Biochemist: A tryptophan sits on a helix of our target, a betaproteobacterial ribosome-associated protein of the HPF/RaiA family. How does a 64-residue minibinder meet it?

Target: MQVQINTDHHLQGSEAREQWASGVVDDAMSHFADNVTRVEVHLSDENAGKGGAAVLRCKMEARVNGRPPVAVTNDAPSLDAAVNGAVHKLVRATEHALGRADKHAHEGRQLPVGDTTDDDFVPSSAPF

Starting binder: SERVVIRFRDDNGKLHVLPFDLKEIGPENLMGFVRSLLRKYRRNRRVRRYLRRVLRRLRRIAAQ

Structural biologist: Binder F20, I25, N29 and F33 gather around that tryptophan, W20. Binder L18 lies against target E15, A16 and Q19, while E24, G26 and N29 hydrogen-bond to target D80. All structures and shifts in binding here are computed, with no measurement to confirm them.

Biochemist: What does N29W do, in the binder's first helix?

Structural biologist: It is expected to reduce affinity sharply. N29 hydrogen-bonds to target W20, D80 and N84, whereas the variant has no reliable pose. An indole is probably too bulky here.

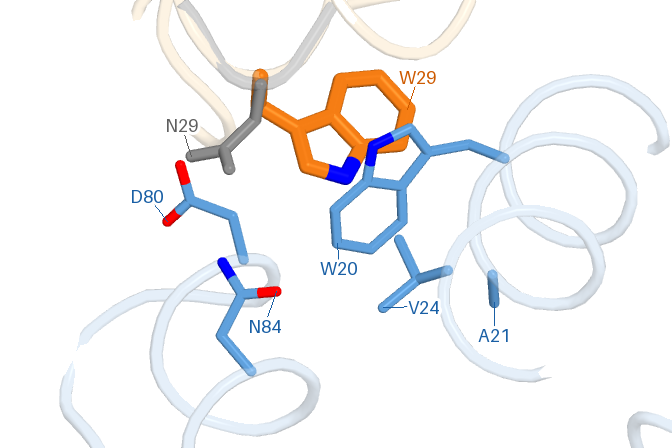
N29W near target W20, D80 and N84, with the old side chain gray, the new one orange and target residues blue. Each close-up shows one of several predicted models, with close polar atoms joined by dashes; the text goes by what most predictions agree on, which may be fewer bonds.

Biochemist: And K14Y/H16T, on the second strand?

Structural biologist: That pair is expected to hurt badly. The original residues only graze target E15 and Q19, which hardly explains why the variant finds no convincing pose.

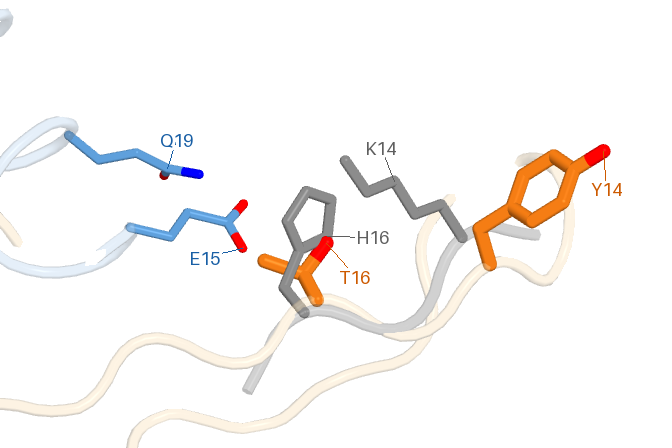
K14Y/H16T beside target E15 and Q19.

Biochemist: What about F20Y, on the same strand?

Structural biologist: It is expected to reduce affinity. The ring still rests on target A16 and W20 and adds a hydrogen bond to the A16 backbone, but binder N29 stops packing against W20. The hydroxyl may disturb the fit around the indole.

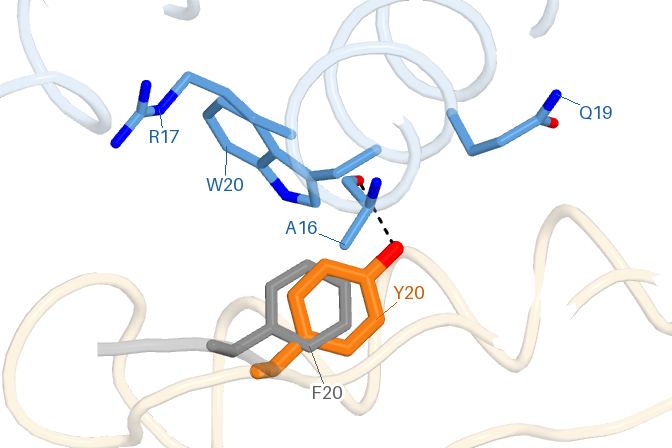
F20Y with target A16, R17, Q19 and W20.

Biochemist: How does P19R/G26S fare?

Structural biologist: It is expected to hurt greatly, and no dependable pose emerges. Binder P19 only brushes the target, while G26, in the loop, bonds to target D80 through its backbone. That turn may need glycine's flexibility, though either change could be responsible.

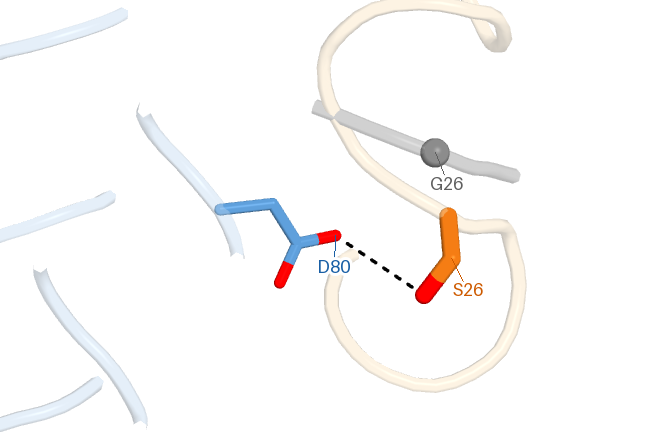
G26S near target D80.

Biochemist: And reversing a charge in the first helix, with E28R?

Structural biologist: A large drop in affinity is expected. Neither side chain holds a steady target contact. Binder N29 loses its packing on target W20, but the contacts don't show why.

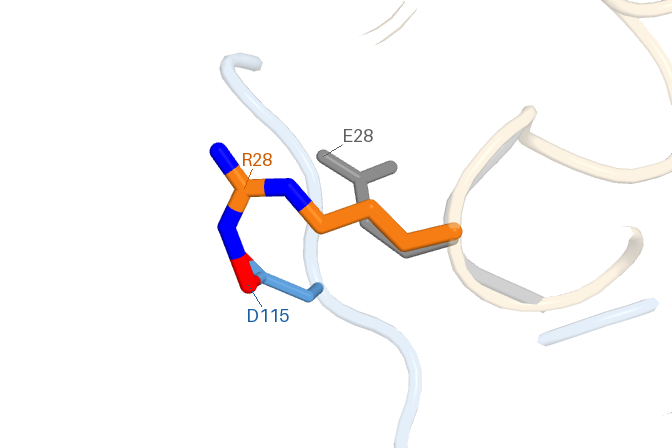
E28R with target D115.

Biochemist: What comes of N29S/R52K?

Structural biologist: It is expected to enhance affinity greatly and becomes the running best. S29 hydrogen-bonds to target W20 and D80, giving up N84. The binder shifts: E24 loses its hold on target L79 and D80, but R35 gains a salt bridge to target D27, and S36 settles against target G23. Position 52, in the second helix, has no steady contact either way, so the smaller serine is the likelier cause, though it isn't tested alone.

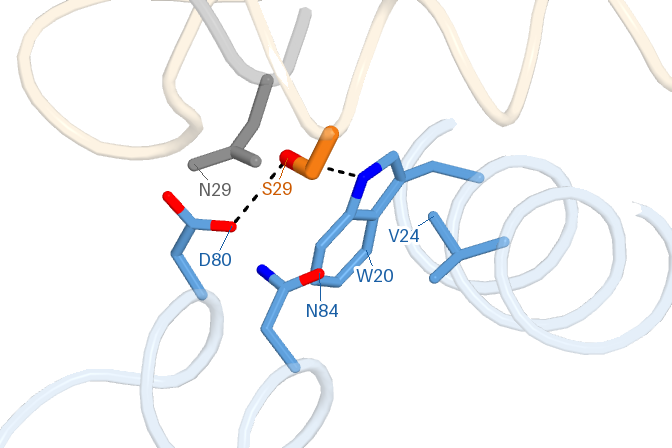
N29S among target W20, V24, D80 and N84.

Biochemist: With both carried forward, what does R9Y do?

Structural biologist: It is expected to hurt. Neither residue at this first-strand position engages the target steadily, so the contacts offer no explanation.

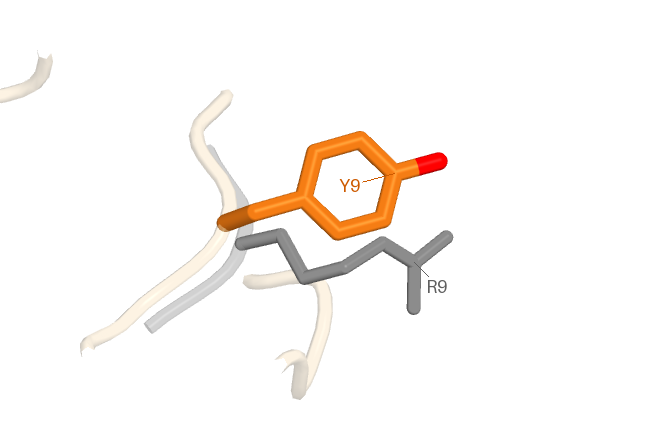
R9Y, with no target residue close enough to draw.

Biochemist: And F20L/E24K?

Structural biologist: Together they are expected to reduce affinity substantially. Leucine still meets target A16 and W20, but the pose moves. Binder E24's salt bridge to target R17 disappears, and lysine just skims D80. The lost ring or the reversed charge could each matter.

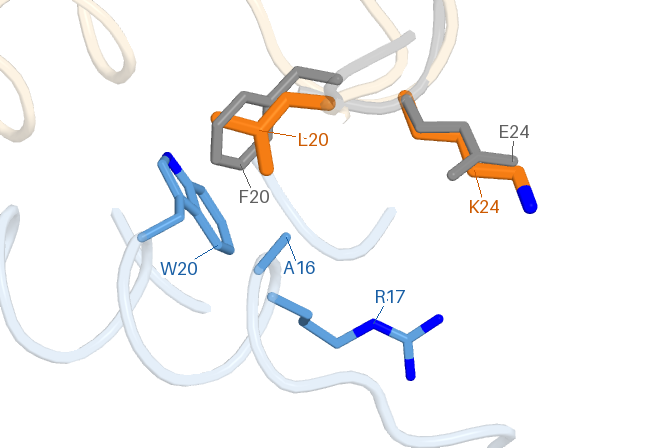
F20L/E24K with target A16, R17 and W20.

Biochemist: What about R39F, further along the first helix?

Structural biologist: Expect it to hurt severely. R39 forms a salt bridge with target D26, while phenylalanine finds no lasting contact. The binder shifts, with R35 releasing target D27 and S36 no longer packing on D26. Charge pairing seems to hold this end in place.

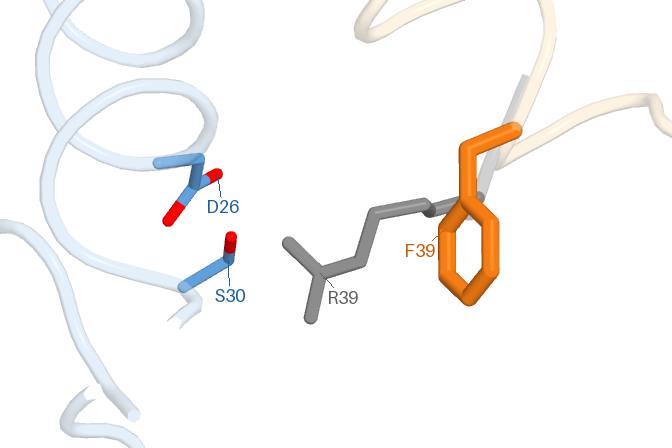
R39F near target D26 and S30.

Biochemist: And G32A, in the same helix?

Structural biologist: That change is expected to enhance affinity, giving a new running best. Glycine scarcely reaches target G23 and D27, whereas alanine nestles against V24 and D27 in an adjusted pose. The methyl probably fills a small gap, and alanine also favors helices.

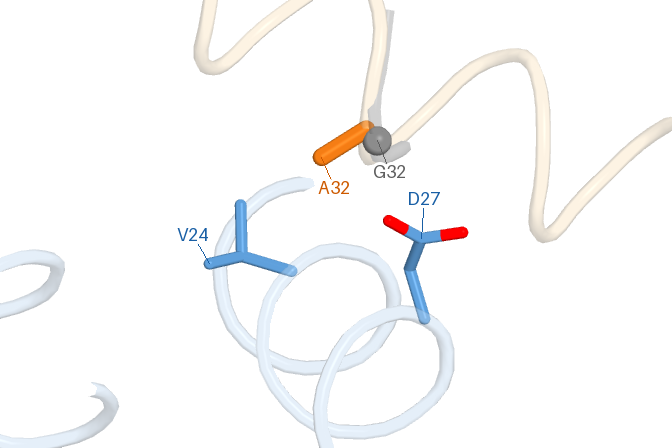
G32A beside target V24 and D27.

Biochemist: Keeping A32, how does S29N/S36K do?

Structural biologist: It is expected to hurt heavily, with no trustworthy pose. Binder S29 had bonded to target W20 and D80, and S36 to target D26. Asparagine was accommodated in the starting design, but the two larger residues may not fit this arrangement.

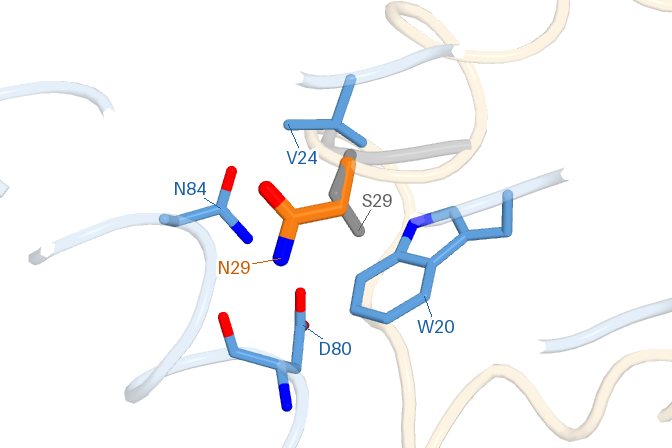
S29N among target W20, V24, D80 and N84.

Biochemist: And K14Y/S29F?

Structural biologist: Affinity is expected to fall steeply, again without a credible pose. Binder K14 only grazes target E15, while phenylalanine cannot make serine's side-chain hydrogen bonds. Crowding at 29 would match the tryptophan result, but K14Y also appeared in an earlier losing pair.

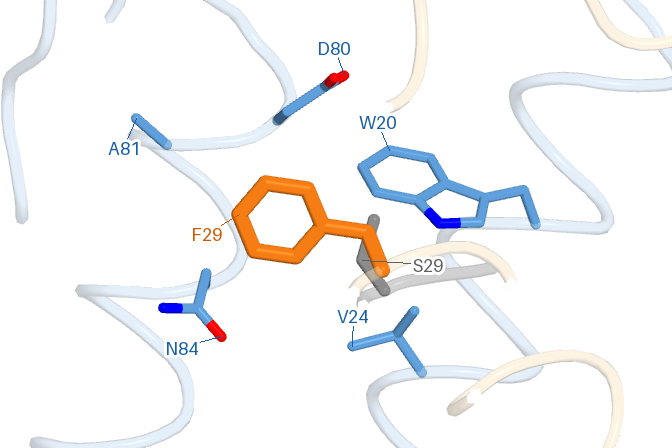
S29F among target W20, V24, D80 and N84.

Biochemist: What does I25T/R35H do?

Structural biologist: It is expected to reduce affinity considerably. Threonine in the loop still touches target W20, though with less nonpolar surface. Histidine, shorter than arginine and mostly neutral, loses the salt bridge to target D27, and binder S36 drops its hydrogen bond to D26. Both changes may contribute.

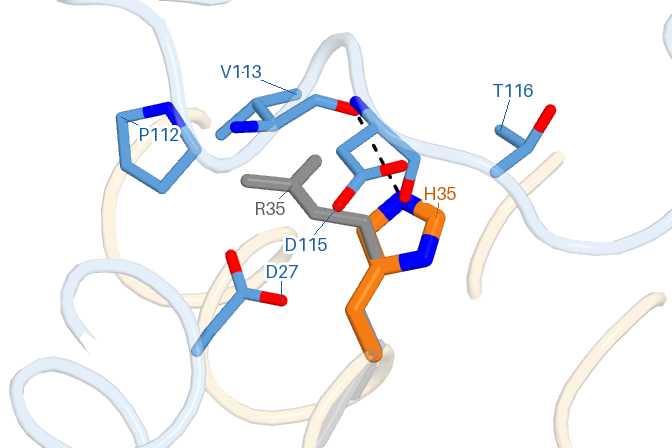
R35H with target D27, P112, V113, D115 and T116.

Biochemist: How about A32S/S36K?

Structural biologist: The pair is expected to hurt. Serine at 32 loses alanine's contacts with target V24 and D27. K36 leaves D26 and pairs with D27, which R35 abandons. As the pose shifts, binder E24 picks up target R17 and D80, but S29 loses its bond to W20. The gains apparently fall short of the losses.

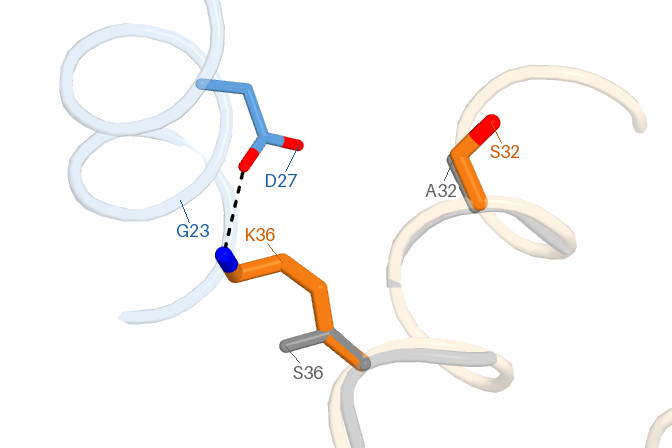
A32S/S36K near target G23 and D27.

Biochemist: And P19V/S36L?

Structural biologist: It is expected to reduce affinity markedly. Valine, like proline, hardly touches target A16. Leucine lies against target G23 and D27 but cannot keep serine's hydrogen bond to D26. The binder moves, undoing its L18 contact with Q19, S29 bond to W20 and A32 contact with V24. Leucine may wedge the helices apart, although its effect isn't isolated.

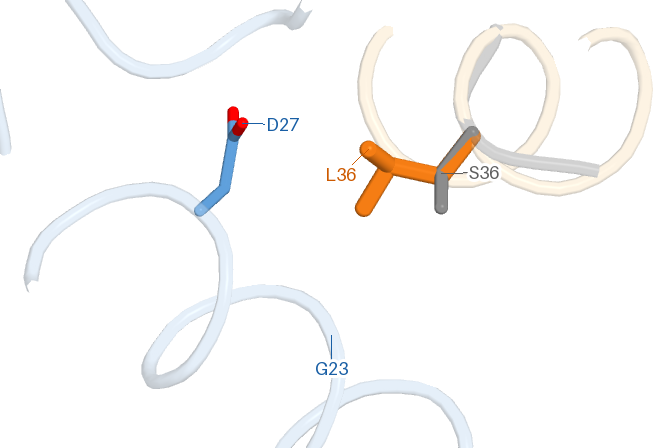
S36L near target G23 and D27.

Biochemist: What does E28R do on the present running best?

Structural biologist: It is expected to leave affinity about unchanged, so it isn't kept. Again neither residue has a steady target contact. Its earlier cost evidently depends on the surrounding design.

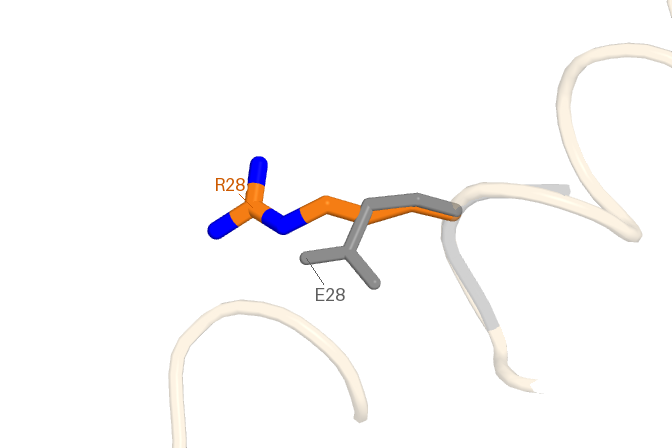
E28R, with no target residue near enough to draw.

Biochemist: Which design comes out best overall?

Structural biologist: The one carrying N29S/G32A/R52K. Its modelled interface is confident, and its predicted affinity is far above that of the start.

Final binder: SERVVIRFRDDNGKLHVLPFDLKEIGPESLMAFVRSLLRKYRRNRRVRRYLKRVLRRLRRIAAQ

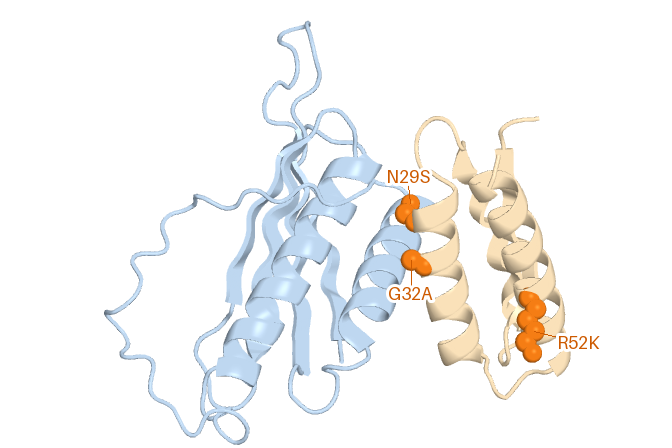
The final complex, with the target pale blue, the binder pale orange and side chains that differ from the start as orange spheres.

Biochemist: So what does this target want from a binder?

Structural biologist: The predictions favor nonpolar side chains around target W20 and nearby A16 and Q19, supplied by binder L18, F20, I25 and F33, with phenylalanine preferred to tyrosine at 20. The backbone of binder G26 bonds to target D80.

Where the binder's first helix comes close, they favor small residues: serine at 29 for target W20 and D80, alanine at 32 against V24, and serine at 36 beside G23 and D26. Binder R35 and R39 then reach the acidic pair, D27 and D26 respectively.

Avoid aromatics at 29, long side chains at 36 and the loss of either arginine. The evidence is firmest for N29W, F20Y, G32A and R39F, which appear alone, while the preferences at 26, 35 and 36 rest on paired changes.